# Reading the interface between a minibinder and CorC

The starting design was a 63-residue minibinder that rested its first and third helices against a largely helical surface of CorC, a magnesium and cobalt efflux protein from Bacteroidota.

Target sequence: MDNTFEWKKLVRPAFFVPENKKIDDLLKEFQTKKTHLSVVVDEYGGTSGIITLEDVIEEIVGEINDEFDVNEPVYEKIDEKTYIFEAKTSLNDFCKILEIDDAIFDEVRGEADSLGGLILELNGKIPARNHSTRIKNFNFVIDTVDKRRIKKIKVIIDA

Starting binder sequence: SMKKEKVKKIVYNMIQIYMEMQDVEDVTELERRIDRLWSQLKKLLGNSSLYKRLRRNFAALAQ

Along the binder's first helix, Val7, Val11, Tyr12 and Ile15 covered a hydrophobic patch that included the target's Leu27, Leu53, Ile57 and Val61. Salt bridges flanked it, joining binder Lys4 and Lys8 to target Glu58, and binder Asp23 to target Lys34. On the third helix, Leu50 lay against target Ile60 and Ile64, while binder Arg53, Arg56 and Asn57 gathered around target Asp24.

All structures and binding outcomes here were computed, not measured. Each variant was built on the running best, and every mutation was in the binder.

## 1. Position 61

Versus the starting design, methionine in place of Leu61 was predicted to bind better. On the third helix, leucine had touched target Lys28 and Gln31; methionine kept Gln31 and reached Leu27. Its flexible side chain may have suited the edge of the hydrophobic patch. Elsewhere, binder Gln22 gained a hydrogen bond to the backbone of target Gln31, while binder Asn57 lost its bond to target Asp24. This variant became the running best.

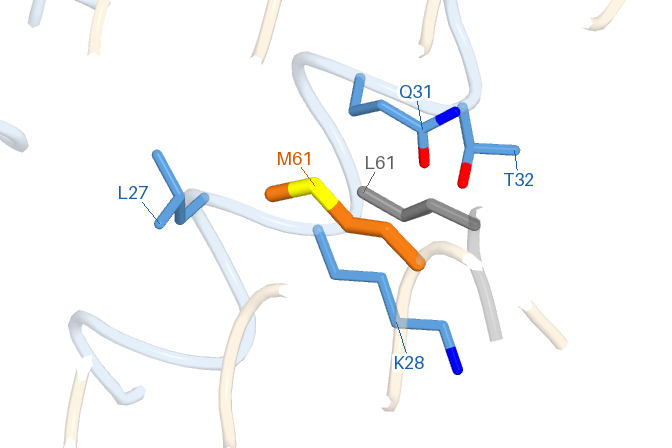
Methionine (orange) in place of Leu61 (gray), beside target Leu27, Lys28 and Gln31 (blue). Only one of the repeated predictions is pictured each time, with dashes for its possible hydrogen bonds; a bond that most other predictions lack is treated as absent in the text.

## 2. Positions 19, 22 and 60

The mutant with arginine in place of Met19, leucine in place of Gln22 and aspartate in place of Ala60 was expected to bind far less avidly than the running best. Arg19 hydrogen-bonded to the target backbone at Phe30 and Thr35, and Asp60 added a backbone hydrogen bond with target Lys28. Leu22 could not keep glutamine's bond to target Gln31. The new bonds may not have repaid the cost of taking charged groups out of water, though no mutation was isolated.

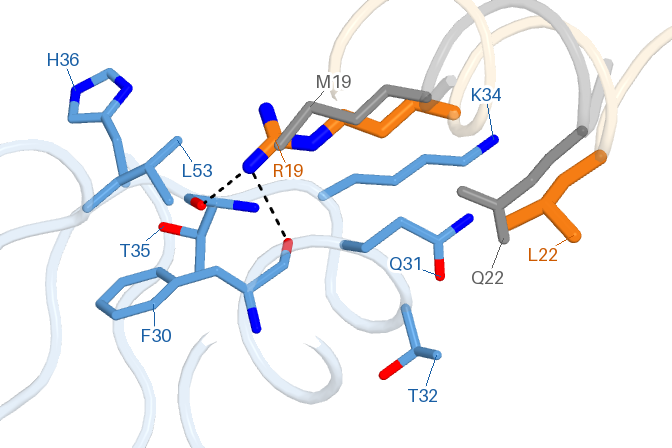
Arginine in place of Met19 and leucine in place of Gln22, near target Phe30, Gln31, Lys34 and Thr35.

## 3. Positions 18, 45 and 54

After mutation to glutamine in place of Tyr18, valine in place of Leu45 and histidine in place of Leu54, predicted binding was greatly reduced. Tyrosine had leaned on target Gln31, which glutamine only grazed. Val45, on the second helix, stayed against target Phe68 but lost the backbone hydrogen bond with Asn71. His54 had no lasting target contact, and the binder shifted. Losing the aromatic ring or disturbing the binder's own packing could each have contributed.

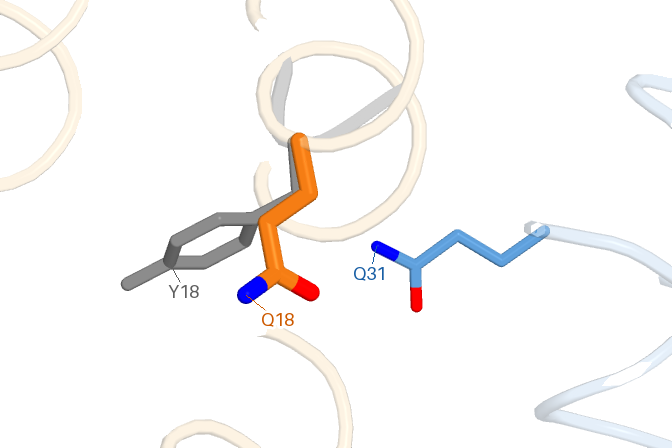
Glutamine in place of Tyr18 beside target Gln31, with the old binder overlaid on the new pose.

## 4. Positions 8, 45 and 53

Relative to the running best, tyrosine in place of Lys8, phenylalanine in place of Leu45 and lysine in place of Arg53 made the modelled interaction weaker. Tyr8 kept lysine's packing but not its salt bridge to target Glu58, and Lys53 gave up arginine's bridges to target Asp24 and Glu63. Phe45 reached target Ile64, but the binder moved and its Tyr12 left target Leu53 and Glu54. The added packing apparently did not cover these losses.

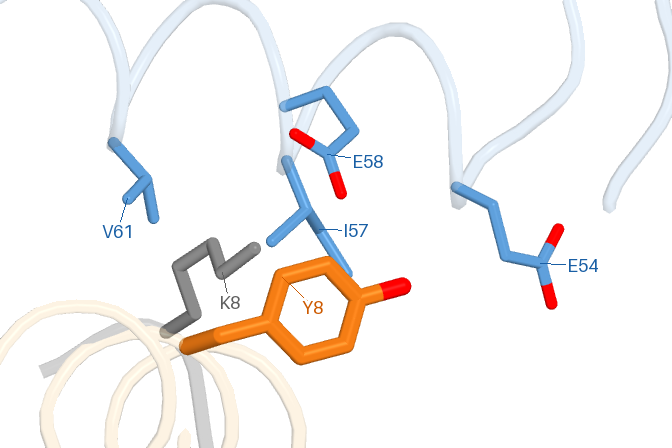
Tyrosine in place of Lys8, overlaid near target Glu54, Ile57, Glu58 and Val61.

## 5. Position 15

With valine in place of Ile15, the predicted interaction was essentially undisturbed. Isoleucine had contacted target Leu27, Leu53 and Ile57, whereas valine met Leu53 and Gln31. Both side chains are branched and hydrophobic, which may explain why the middle of the first helix tolerated the shorter one. The running best stayed as it was.

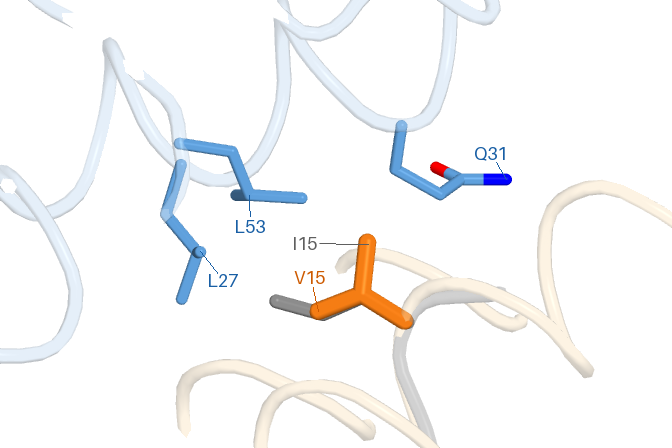
Valine in place of Ile15, overlaid near target Leu27, Gln31 and Leu53.

## 6. Positions 3, 57 and 60

Versus the running best, a variant with glutamate in place of Lys3, tyrosine in place of Asn57 and aspartate in place of Ala60 was predicted to bind worse. Position 3 remained peripheral. Tyr57 added a hydrogen bond to target Asp24 and reached target Ile60, which binder Arg53 no longer touched. Asp60 exchanged packing against target Lys28 for a backbone hydrogen bond. The tyrosine may have crowded the arginine, but the contacts identified no clear cause.

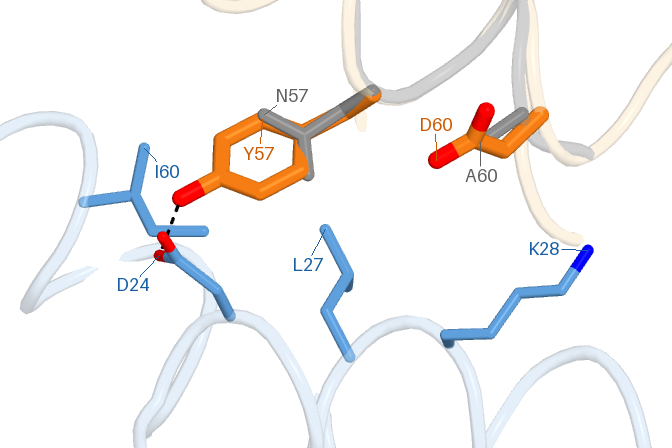
Tyrosine in place of Asn57 and aspartate in place of Ala60, overlaid near target Asp24, Leu27, Lys28 and Ile60.

## 7. Positions 15, 29 and 57

The mutant with valine in place of Ile15, alanine in place of Glu29 and isoleucine in place of Asn57 was expected to bind more avidly than the running best. Val15 kept target Leu27 and Leu53 and traded target Ile57 for Gln31. The new isoleucine lay against target Asp24 and Leu27, as asparagine had, and position 29 stayed off the interface. Valine alone had been neutral, so the gain presumably involved the other mutations or the combination. All three were carried forward.

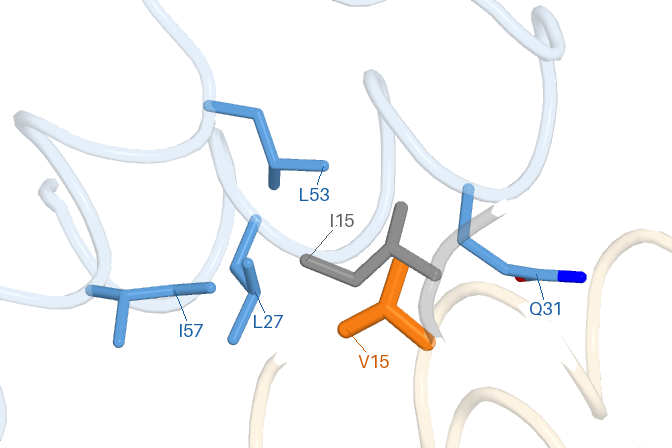
Valine in place of Ile15, among target Leu27, Gln31, Leu53 and Ile57.

## 8. Positions 16, 38 and 57

After mutation to glutamate in place of Gln16, methionine in place of Trp38 and asparagine in place of Ile57, predicted binding improved. Glu16 retained the hydrogen bond to target His36, and neither residue at position 38 engaged the target steadily. The restored Asn57 hydrogen-bonded to target Asp24, as isoleucine's side chain could not. Better polar pairing may have outweighed some lost packing, including that of binder Val15 on target Leu27, but the credit could not be divided. This variant became the running best.

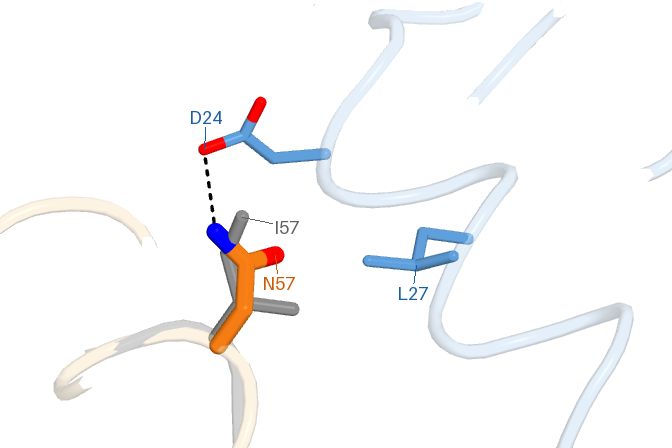
Asparagine in place of binder Ile57, overlaid beside target Asp24 and Leu27.

## 9. Positions 42, 47 and 60

Relative to the running best, asparagine in place of Lys42, arginine in place of Asn47 and tryptophan in place of Ala60 made the computed interaction much weaker. Asn42 only brushed the target, and Arg47, in a loop, found no regular partner. Trp60 settled against target Lys28, and the binder shifted, its Tyr12 gaining a hydrogen bond to target His36. These apparent gains did not explain the large decline.

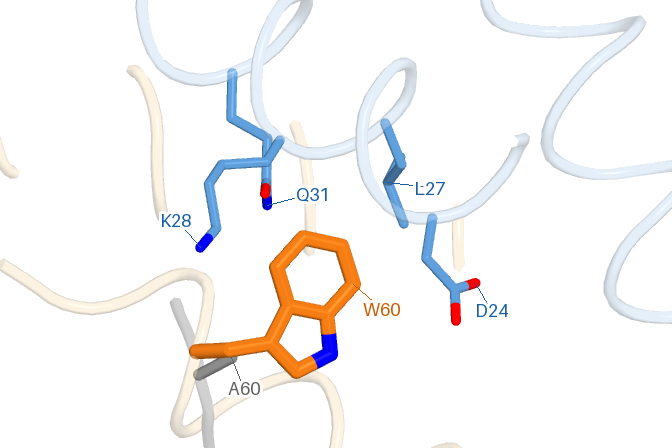
Tryptophan in place of Ala60, overlaid near target Asp24, Leu27, Lys28 and Gln31.

## 10. Positions 12, 15 and 18

With histidine in place of Tyr12, phenylalanine in place of Val15 and glutamine in place of Tyr18, the predicted interaction was severely undermined. Tyr12 had spanned target His36, Leu53, Glu54 and Ile57, but histidine kept only Ile57. Gln18 lost the backbone hydrogen bond with target Gln31. Phe15 spread onto target Leu27, Phe30 and His36, and the pose changed. A larger residue at the centre seemingly could not compensate for the tyrosines on either side.

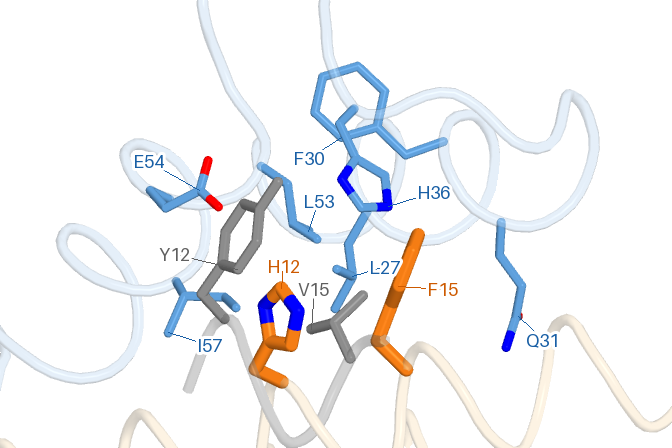
Phenylalanine in place of Val15 and histidine in place of Tyr12, near target Leu27, Phe30, His36, Leu53 and Ile57.

## 11. Position 45

Versus the running best, glutamate in place of Leu45 was predicted to bind about equally well. Leucine had only skimmed target Ile64, and glutamate made no persistent contact, so its charge could probably stay in water. The binder shifted and lost the salt bridge from its Lys4 to target Glu58, suggesting that this bridge was dispensable here. The mutation was not kept.

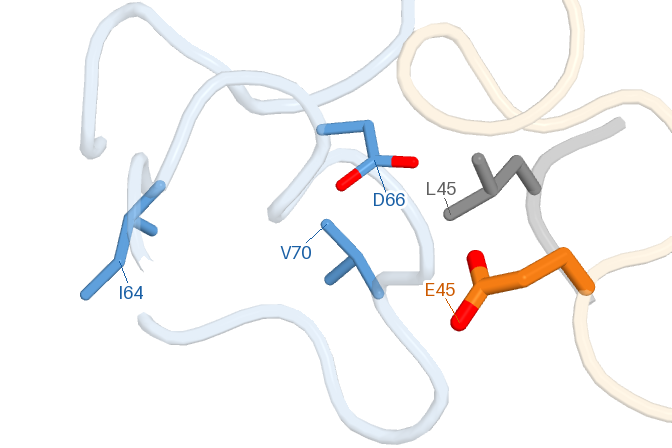
Glutamate in place of Leu45, near target Ile64, Asp66 and Val70.

## 12. Positions 12, 19 and 55

The mutant with glutamate in place of Tyr12, arginine in place of Met19 and lysine in place of Arg55 was expected to bind far less avidly than the running best. In a shifted pose, Glu12 retained only target Ile57. Arg19 replaced methionine's packing on target Gln31, Lys34 and His36 with hydrogen bonds to His36 and the backbone of Phe30 and Thr35. Position 55 remained off the interface. Charges probably suited the two packing sites poorly, especially an acid where tyrosine had touched target Glu54.

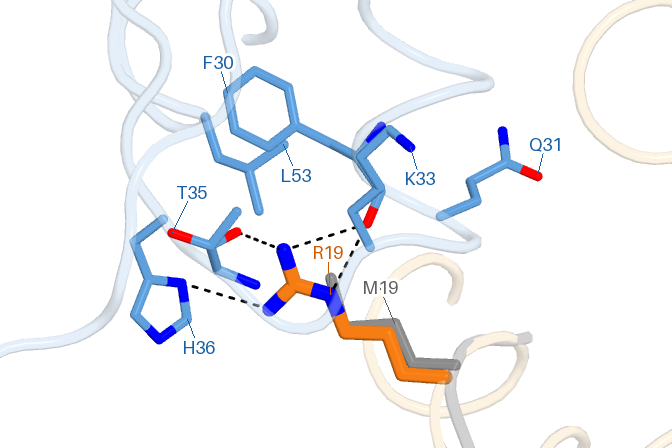
Arginine in place of Met19, overlaid near target Phe30, Gln31, Thr35 and His36.

## 13. Position 60

After mutation to isoleucine in place of Ala60, predicted binding was about unchanged. Alanine had scarcely reached target Lys28; in the shifted pose, both the isoleucine and binder Met61 rested against it. Covering a flexible, probably exposed lysine may simply have been worth little. Alanine was retained.

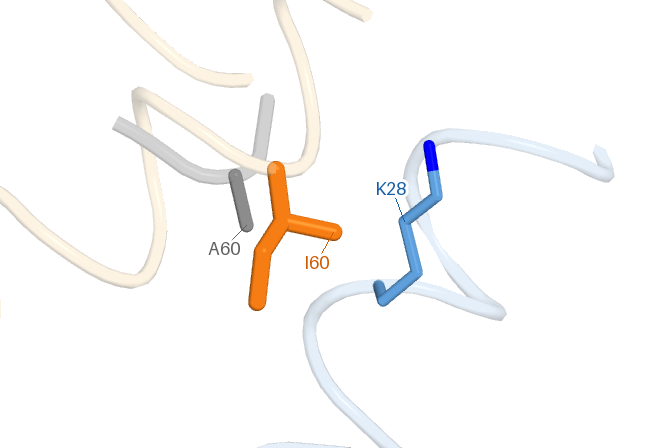
Isoleucine in place of Ala60, beside target Lys28.

## 14. Positions 3, 22 and 53

Relative to the running best, valine in place of Lys3, isoleucine in place of Gln22 and alanine in place of Arg53 made the modelled interaction weaker. Val3 lost only glancing contacts. Ile22 lay against target Gln31, Thr32 and Lys34 but forfeited the bond to the Gln31 backbone. Ala53 lost both the salt bridge to target Asp24 and the contact with Ile60, and the binder moved. Either missing polar link could have mattered.

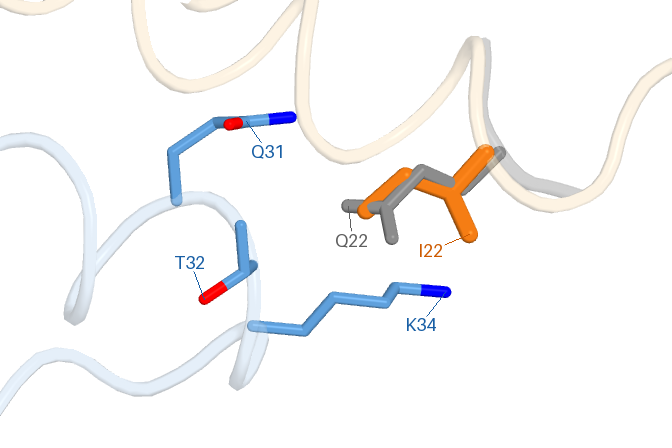
Isoleucine in place of Gln22, overlaid near target Gln31, Thr32 and Lys34.

## 15. Position 8

With phenylalanine in place of Lys8, the computed interaction was largely undisturbed. The ring stayed against target Ile57 and Glu58, exchanged Val61 for Glu54 and could form no salt bridge. As the pose adjusted, binder Tyr12 gained a hydrogen bond to target His36. The new contacts may have offset the lost bridge, or the bridge may have contributed little. Lysine stayed.

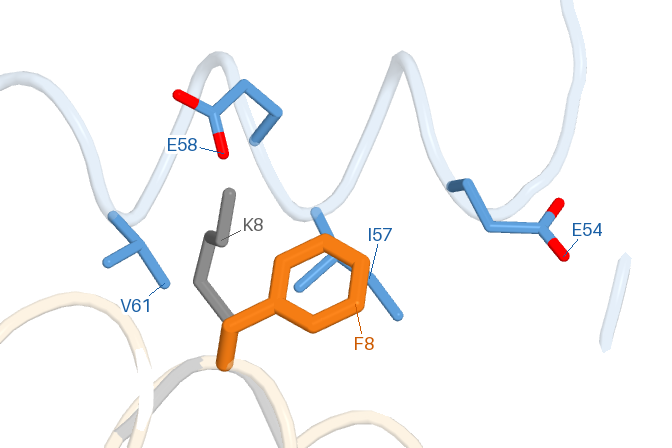
Phenylalanine in place of Lys8, overlaid near target Glu54, Ile57, Glu58 and Val61.

## 16. Position 18

Versus the running best, serine in place of Tyr18 was predicted to bind far worse. Serine hydrogen-bonded to target Gln31 but lost tyrosine's packing against it. The binder shifted, and on its third helix Leu50, Asn57 and Met61 lost packing against target Val61, Asp24 and Leu27, respectively. Because this mutation came alone, it implicated position 18 directly: the ring probably helped seat the whole binder.

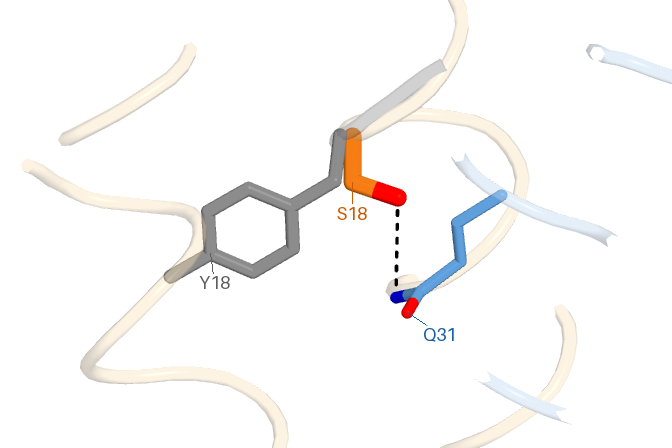
Serine in place of Tyr18, overlaid beside target Gln31.

## 17. Positions 32, 50 and 60

The mutant with tryptophan in place of Arg32, tryptophan in place of Leu50 and tyrosine in place of Ala60 was expected to bind much less avidly than the running best. Leu50 had nestled among target Ile60, Val61 and Ile64. Trp50 instead engaged the target's Ile64, Glu67 and Phe68 in an altered pose. Tyr60 contacted target Lys28, and position 32 had no stable partner. The bulky ring at position 50 may have fitted the hydrophobic patch poorly, though it was not tested alone.

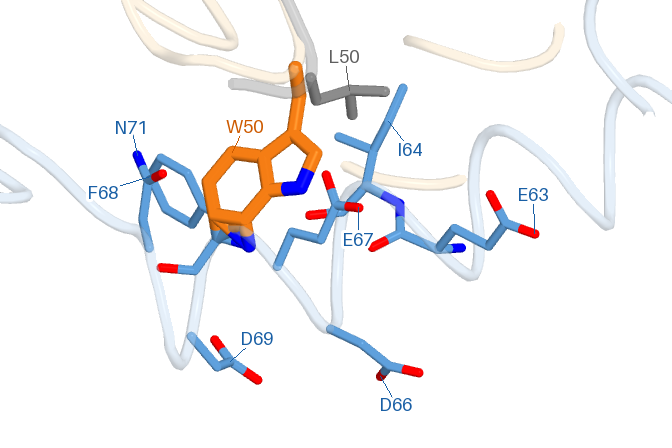
Tryptophan in place of Leu50, overlaid near target Ile64, Glu67 and Phe68.

## 18. Positions 12, 16 and 54

After mutation to glutamine in place of Tyr12, aspartate in place of Glu16 and tyrosine in place of Leu54, predicted binding was sharply reduced. The variant could not be placed reliably on the target, so its contacts were unknown. Removing the broadly packed Tyr12 ring and shortening the side chain that had bonded to target His36 were both plausible costs.

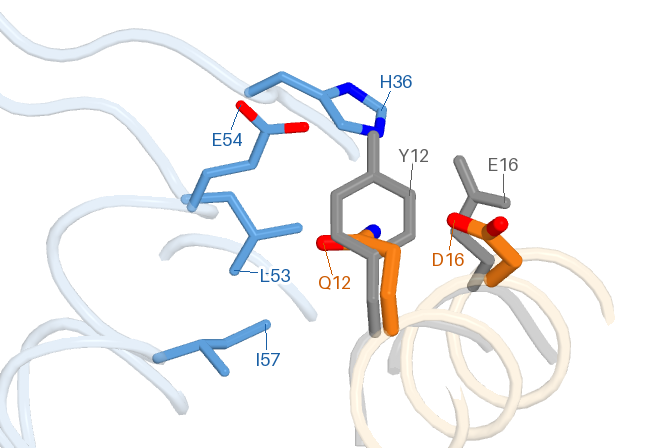
Glutamine in place of Tyr12 and aspartate in place of Glu16, laid onto the earlier pose near target His36, Leu53, Glu54 and Ile57.

## 19. Positions 22, 54 and 59

Relative to the running best, tyrosine in place of Gln22, aspartate in place of Leu54 and glutamine in place of Ala59 made the predicted interaction far weaker. Again, no trustworthy pose emerged. Gln22 had bonded to the target backbone, while Ala59 had lain outside the interface. Leu54 had hardly met target Ile60, yet every variant replacing it fared badly. It may have supported the binder's fold, although other mutations always accompanied its loss.

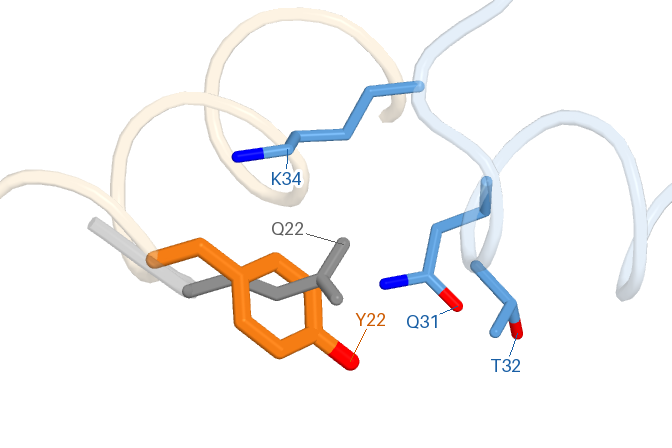
Tyrosine in place of Gln22, laid onto the earlier pose near target Gln31, Thr32 and Lys34.

## The overall best and what CorC wants

Variant 8 was the overall best, with a confidently modelled interface and far better predicted binding than the start. It carried Val15, Glu16, Ala29, Met38 and Met61, with the original Asn57 restored.

Final binder sequence: SMKKEKVKKIVYNMVEIYMEMQDVEDVTALERRIDRLMSQLKKLLGNSSLYKRLRRNFAAMAQ

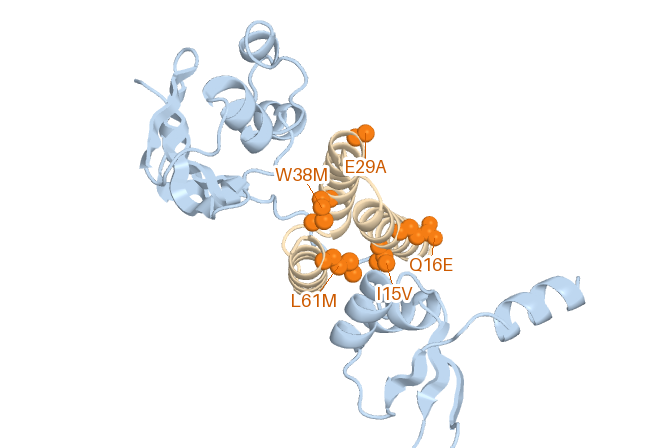
The final complex, with the target pale blue, the binder pale orange and side chains that differ from the start as orange spheres.

On the binder's first helix, the predictions favor compact hydrophobic residues at positions 7, 11 and 15, facing target Val61, Ile57 and Leu53. They favor tyrosine at 18 against target Gln31, the clearest single requirement. Combined mutations also point to tyrosine at 12 and an uncharged, flexible methionine at 19. Polar partners complete this face: glutamate at 16 for target His36, and glutamine at 22 for the backbone of target Gln31.

On the third helix, they favor leucine at 50 against target Ile60, Val61 and Ile64, arginine at 53 and asparagine at 57 beside target Asp24, and methionine at 61 reaching target Leu27. Binder positions 8, 45 and 60 each tolerated a single substitution without benefit.

The predictions argue against shrinking Tyr18 and, less directly, against replacing Tyr12 or Leu54, putting arginine at 19 or enlarging Leu50. Above all, they discourage trading well-fitted packing for extra hydrogen bonds.